# A minibinder at the surface of a putative pre-16S rRNA nuclease

The target is a putative pre-16S rRNA nuclease from Eubacteriales.

Target sequence: MIILGIDLGKARTGVAVCDRAEMLASPLCVIHERSKERLLERIAQLSEERRAEQIALGLPKNMDGSEGESAQNAREFGALLQEKTGLPVAFVDERGTTVTAHGYLNQTDVRGKKRKAVVDSVAAVIILQNYLDYRRNCL

Starting minibinder, 93 residues: NAMVRLFTLMMLPFAEKAKKYGASEKEAIALLMEFAHNFGAAMAEEMGDEKGEKEFDKMLDSMNDKEFKKYMYDLGKKNMSKKNFKRLKKFFQ

Structure prediction before any mutation:
């Protein structure tokens, strides 16, 4: 199954895609968009172009596992995305994903204004890969 | 090159995961080559380095499986800790 992974952000949204065998997530793009409506349109376009069959959307829970405003916004966005694309949307716990992405980048020379987009791209890959691992081990 | 270092650091957990899930060496190499193409394209777009992306893609497209395996080995030797490089060597030996 081809699955898109989404790291939803206010200004930048990271997108990852997997292989048909669901083995490895890889980066696809970063969408620079603050408009919810245009973001939905862009993700729908990407899902059609890549012939995606499912969307894995990051769910930003609080570190204690509770769901706050950010998680609620992600759930609302996921509902709109399922309506727009007709694809199932799975929510993926993303606690610690950004810290992990920064951990990779701290071992490199990526600096300045490009670092934020690179973090978002790496985070989307981690979100999707966690979902692929979950599907293989638990489904 | 910071992008090469980032690619190298992400390569190892993906290689190990592909093997854990029963991919053959050939399948794992094919998936890692596809990851390299996607990583290069995505990072070049964000960095604005279209020329560097095209050169990287041409290099990857010119490689067979043995050449790509050596490329990963050489990158790992140069850019990984000794501990992580030992893990990579297990995958490709």

The starting design rests on the target mainly through two helices. Along helix 1, binder L6 meets target Y104, L105 and T108, binder M10 and F14 lie against target V125, and binder K17 and Y21 reach target D133. Helix 2 runs from binder L31, beside target D19, past target S26 and P27, to binder E46 at target H32.

All structures here are models, so every effect on binding is a prediction rather than a measurement. Each mutant is made from, and compared with, the best design so far.

## E27->Q

Replacing binder E27 with glutamine leaves predicted affinity about the same. This helix 2 position has no lasting contact with the target, whether it carries the acid or the neutral amide. The starting design is retained.

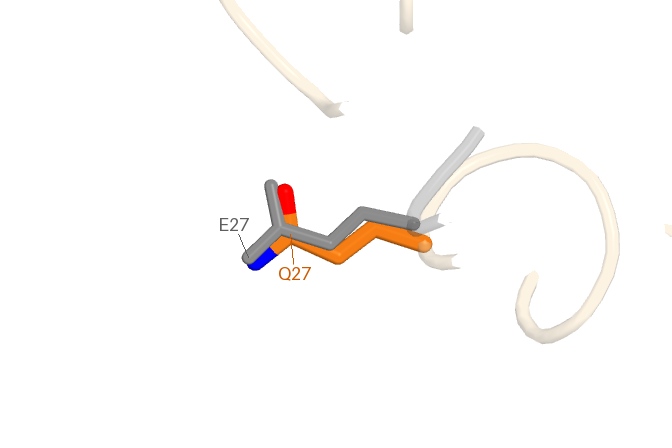
E27->Q, with the old side chain gray and the new one orange; target residues, blue in the close-ups, are too distant to appear here. These views use one predicted model apiece and draw its polar contacts as dashes; some don't hold up in repeat predictions, and the text doesn't count them.

## A42->Y

With A42->Y in helix 2, the modelled interaction gets weaker. Alanine touches target P27, while tyrosine also reaches C29, V30 and S121 and hydrogen-bonds to the S121 backbone. However, binder M10 loses target V125, and binder E46 loses its hydrogen bond to target H32 and its contact with A117. Accommodating the ring seems to cost more than its contacts return.

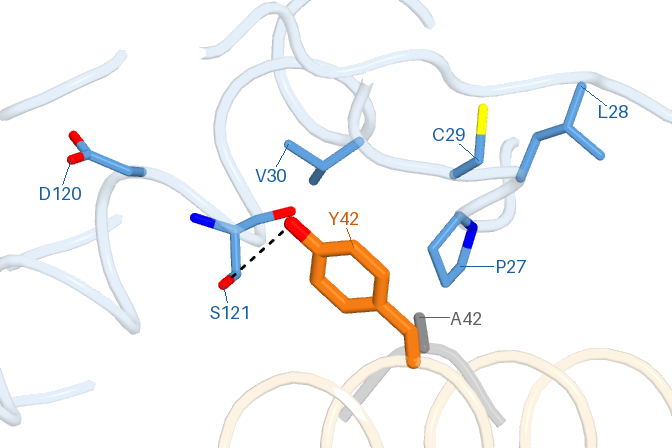
A42->Y beside target P27, L28, C29, V30, D120 and S121.

## A42->M

A42->M has little effect on predicted affinity. Methionine keeps target P27 and adds S121, while binder F35 gains target L24. A flexible chain may fit here more easily than a rigid ring, but the added contact brings no clear benefit, and alanine stays.

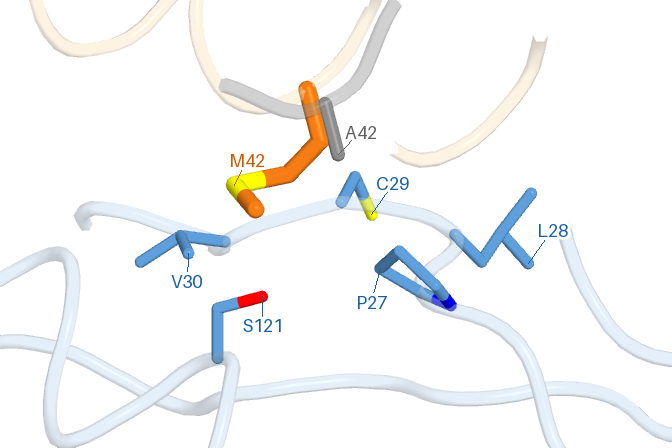
A42->M with target P27, L28, C29, V30 and S121.

## L31->M

Predicted affinity falls with L31->M in helix 2. Leucine rests against target D19, M23 and L24, whereas methionine lets go of D19. Both are hydrophobic, so the branched shape of leucine probably suits this patch better.

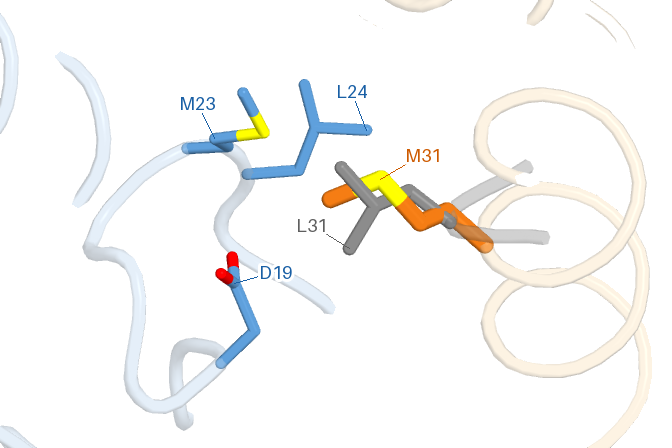
L31->M against target D19, M23 and L24.

## F14->V

The helix 1 replacement F14->V weakens the modelled interaction. Phenylalanine spans target L24, V125 and Q129, but valine reaches only L24. Although binder M3 picks up target V118, the short side chain apparently leaves too much of this site unengaged.

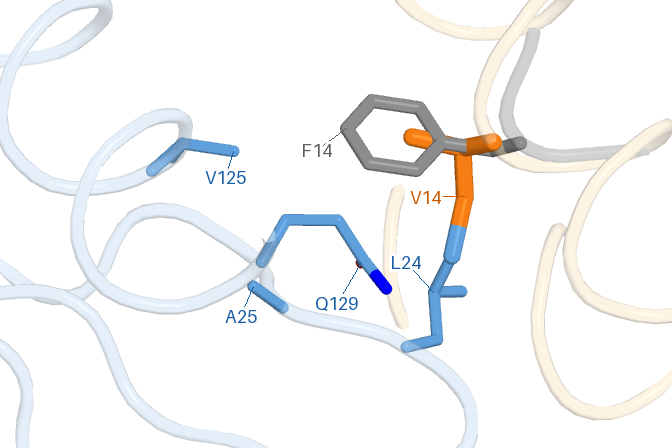
F14->V among target L24, A25, V125 and Q129.

## N38->V

N38->V, in helix 2, makes predicted affinity fall sharply. Asparagine lies against target S26 and forms a hydrogen bond that the valine side chain cannot make. Losing this bond is a plausible cause, but the mutant cannot be placed reliably on the target, so its contacts are unknown.

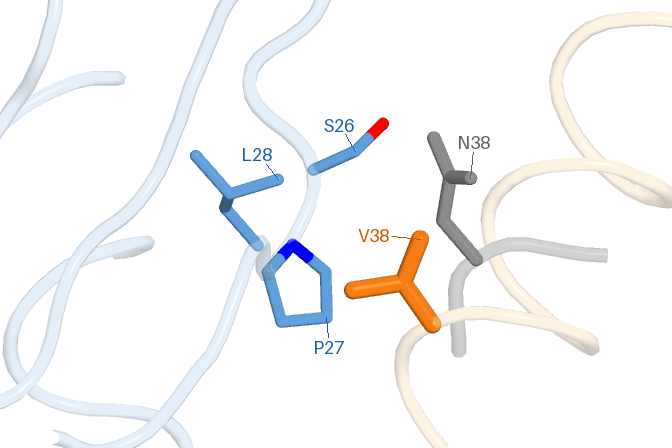
N38->V near target S26, P27 and L28.

## R5->T

The modelled interaction holds steady after R5->T. Arginine, near the start of helix 1, leans on target T108, which the shorter threonine only grazes. That contact appears to contribute little, and the replacement is not carried forward.

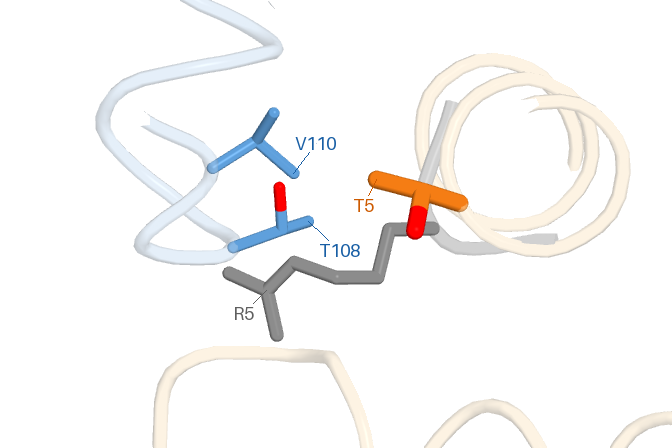
R5->T near target T108 and V110, with the old binder superimposed on the new pose.

## Y21->D

When binder Y21 becomes aspartate, the modelled interaction gets much weaker. From helix 1, tyrosine lies against target D133 and R136 and hydrogen-bonds to D133. The mutant's placement is uncertain, but aspartate would remove the ring and could bring a negative charge near target D133.

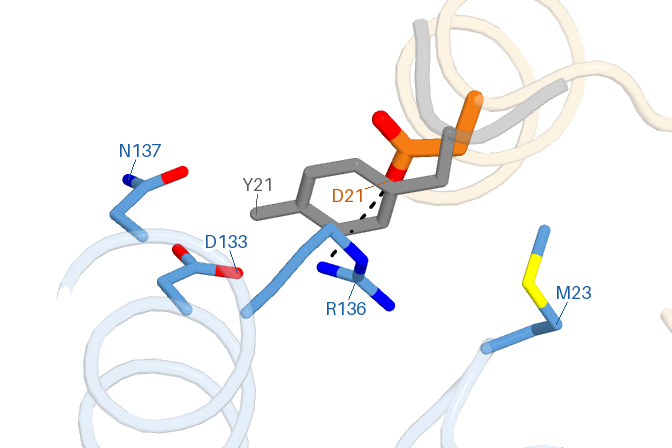
Y21->D with target M23, D133, R136 and N137.

## F14->K

With F14->K, predicted affinity rises greatly. Lysine keeps the contact with target L24, gives up the ring's packing against V125 and Q129, and forms hydrogen bonds to Q129 and the backbone of A25. Binder Y21 also gains target M23.

Lysine offers a long hydrocarbon stem tipped with a hydrogen-bond donor. It probably satisfies polar groups that neither phenylalanine nor valine can, while still covering the target leucine. This mutant becomes the best design so far.

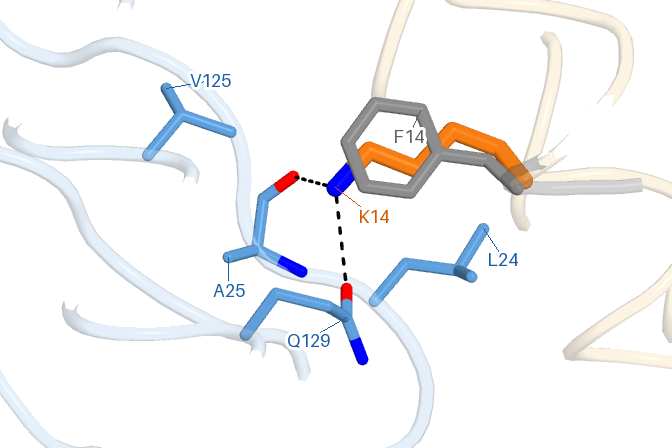
F14->K among target L24, A25, V125 and Q129.

## S24->P

On the K14 design, S24->P causes a steep fall in predicted affinity. Neither residue makes a persistent target contact from this loop, though binder L6 loses target V122. Proline restricts the backbone and may disturb the turn between the binding helices, but the contacts alone do not explain so large an effect.

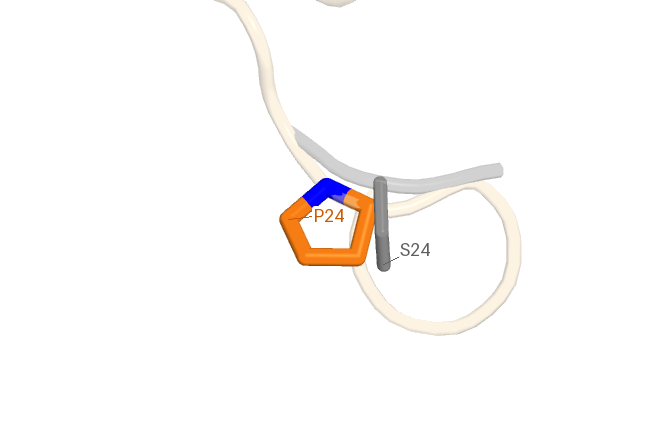
S24->P, with no target residue near enough to be drawn.

## Y21->K

Y21->K leaves the modelled interaction far weaker. In the best design so far, tyrosine contacts target M23, D133 and R136 and hydrogen-bonds to D133. The lysine mutant yields no dependable binding arrangement. Since both an acid and a base fare badly here, the site likely depends on tyrosine's ring, its hydroxyl or both.

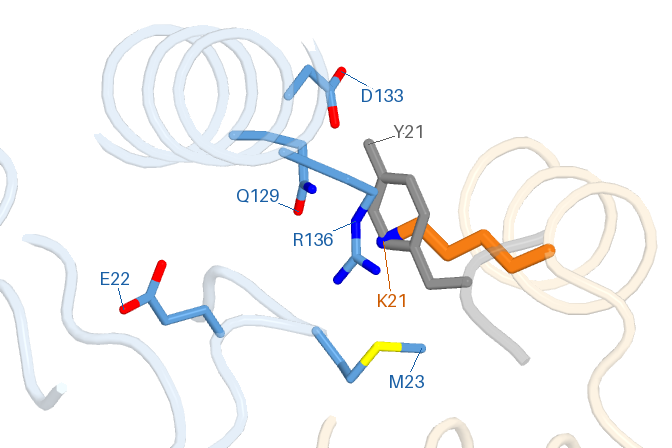
Y21->K with target E22, M23, Q129, D133 and R136.

## M3->I

Predicted affinity is essentially unchanged by M3->I in helix 1. Methionine touches target V110 and V118, whereas isoleucine just brushes V110, and binder Y21 loses target M23. These contacts seem dispensable, but with nothing gained, methionine stays.

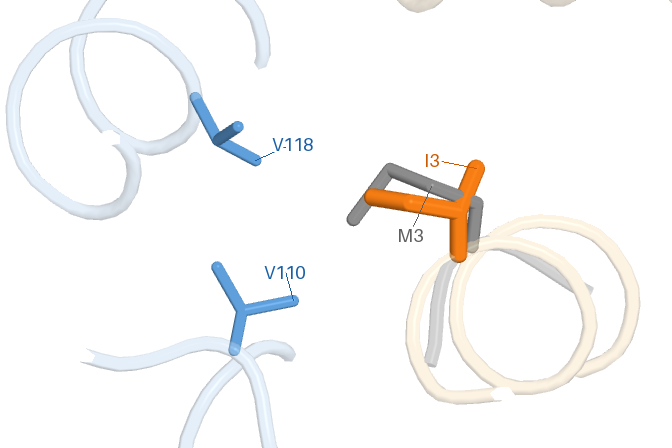
M3->I beside target V110 and V118.

## K19->E

The charge reversal K19->E makes the modelled interaction stronger. Neither side chain engages the target steadily from this helix 1 position, yet binder K17 gains target L24 and binder F35 gains target A25. The effect may be indirect, perhaps through a changed balance of charge that helps the helices settle. E19 joins K14 in the best design so far.

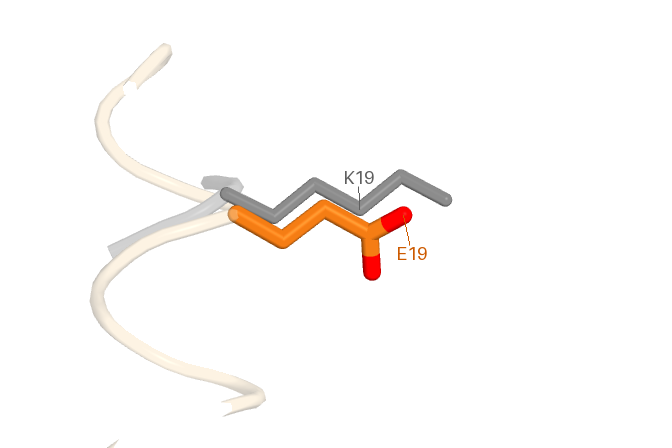
K19->E, with no target residue close enough to show.

## E27->Q alongside K14 and E19

Made in the design carrying K14 and E19, E27->Q lowers predicted affinity. Glutamate has no stable target contact, while glutamine now touches target M23 and binder F35 loses target A25. That trade may be unfavorable, and E27 stays. The same replacement is neutral in the starting design, so its effect appears to depend on the surrounding sequence.

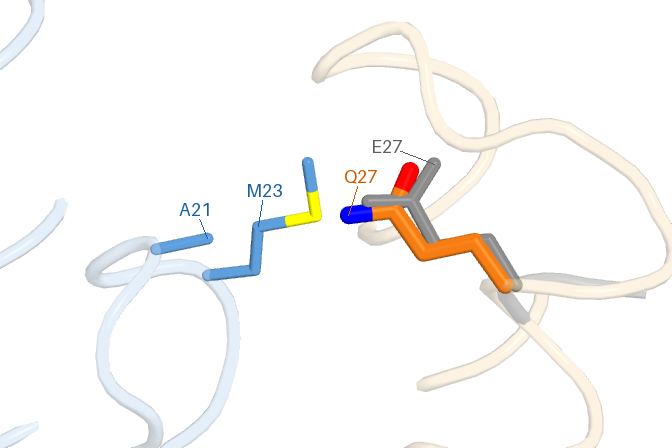
E27->Q near target A21 and M23.

## E45->K

After E45->K in helix 2, the modelled interaction is about as strong as before. Glutamate only skims target C29, and lysine sits near the like charge of target R42. Any repulsion seems to matter little at this marginal position. The replacement is not kept.

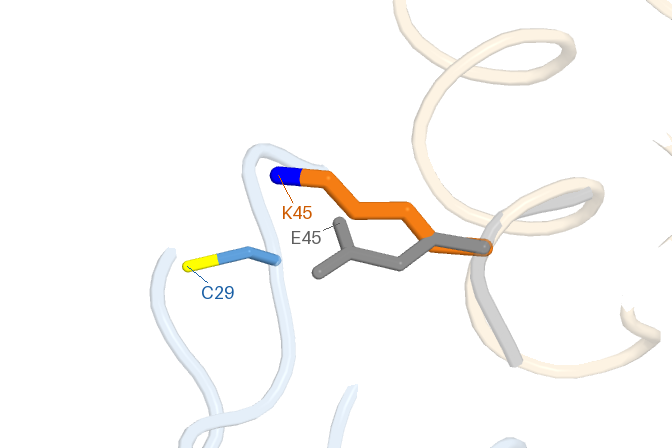
E45->K beside target C29.

## E46->W

Predicted affinity falls a long way with E46->W in helix 2. Glutamate fits against target V30, H32 and A117 and hydrogen-bonds to H32. Tryptophan instead meets target S121, and the binder shifts: its M3 leaves target V110 and V118, and its K17 leaves target L24. The lost hydrogen bond and the added bulk may both contribute to dislodging it.

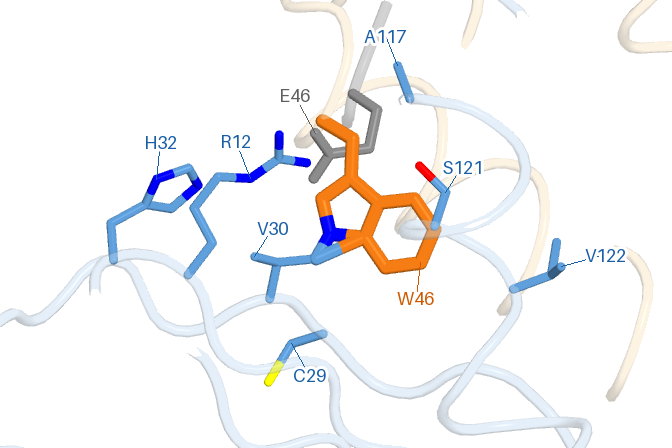
E46->W with target R12, C29, V30, H32, A117, S121 and V122.

## L31->E

L31->E greatly weakens the modelled interaction. Leucine contacts target D19 and M23 in this design. Glutamate touches these and L24, but places its negative charge beside that of D19. Binder K17, F35 and E46 also lose their packing against target L24, A25 and H32, respectively. Repulsion and the cost of partly burying an acid are likely causes.

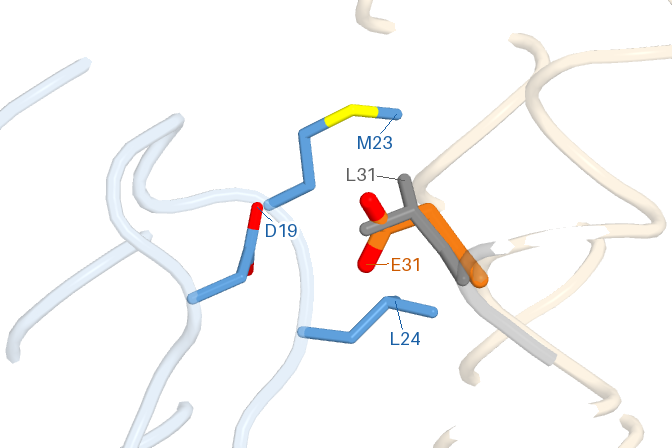
L31->E against target D19, M23 and L24.

## The final design and the target's preferences

The best design overall carries F14->K and K19->E: NAMVRLFTLMMLPKAEKAEKYGASEKEAIALLMEFAHNFGAAMAEEMGDEKGEKEFDKMLDSMNDKEFKKYMYDLGKKNMSKKNFKRLKKFFQ

Its predicted affinity is far above that of the starting design, and its interface is modelled with confidence.

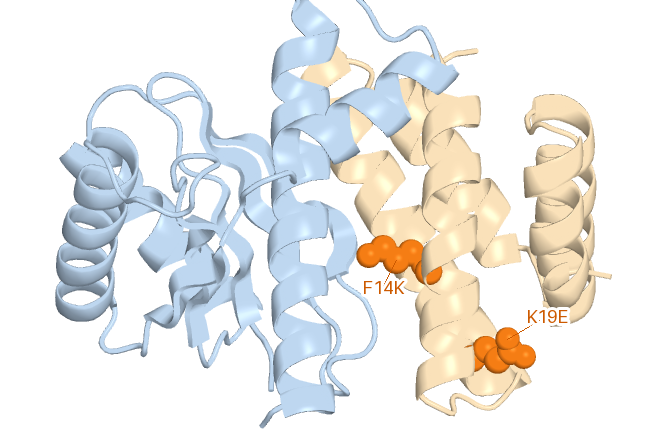
The final complex, with the target pale blue, the binder pale orange and the side chains from F14->K and K19->E as orange spheres.

The predictions favor a binder that combines hydrophobic packing with well-placed polar groups. Binder position 14 does best with lysine, whose long side chain can donate hydrogen bonds to target A25 and Q129. Tyrosine is preferred at 21 for target D133 and R136, asparagine at 38 for target S26, glutamate at 46 for target H32, and leucine at 31 for the patch at target D19 and M23. Away from the interface, glutamate is favored at binder 19 and, in that setting, at 27. Binder L6, M10, F35 and F39 supply packing and K17 makes a salt bridge to target D133, though no mutant tests them.

Binder positions 3, 5 and 45 tolerate the replacements tried, and 42 accepts alanine or methionine. The predictions argue against large aromatic side chains at binder 42 or 46, a short hydrophobic one at 14 or 38, a charge at 21, an acid or methionine at 31, and proline in the loop at 24.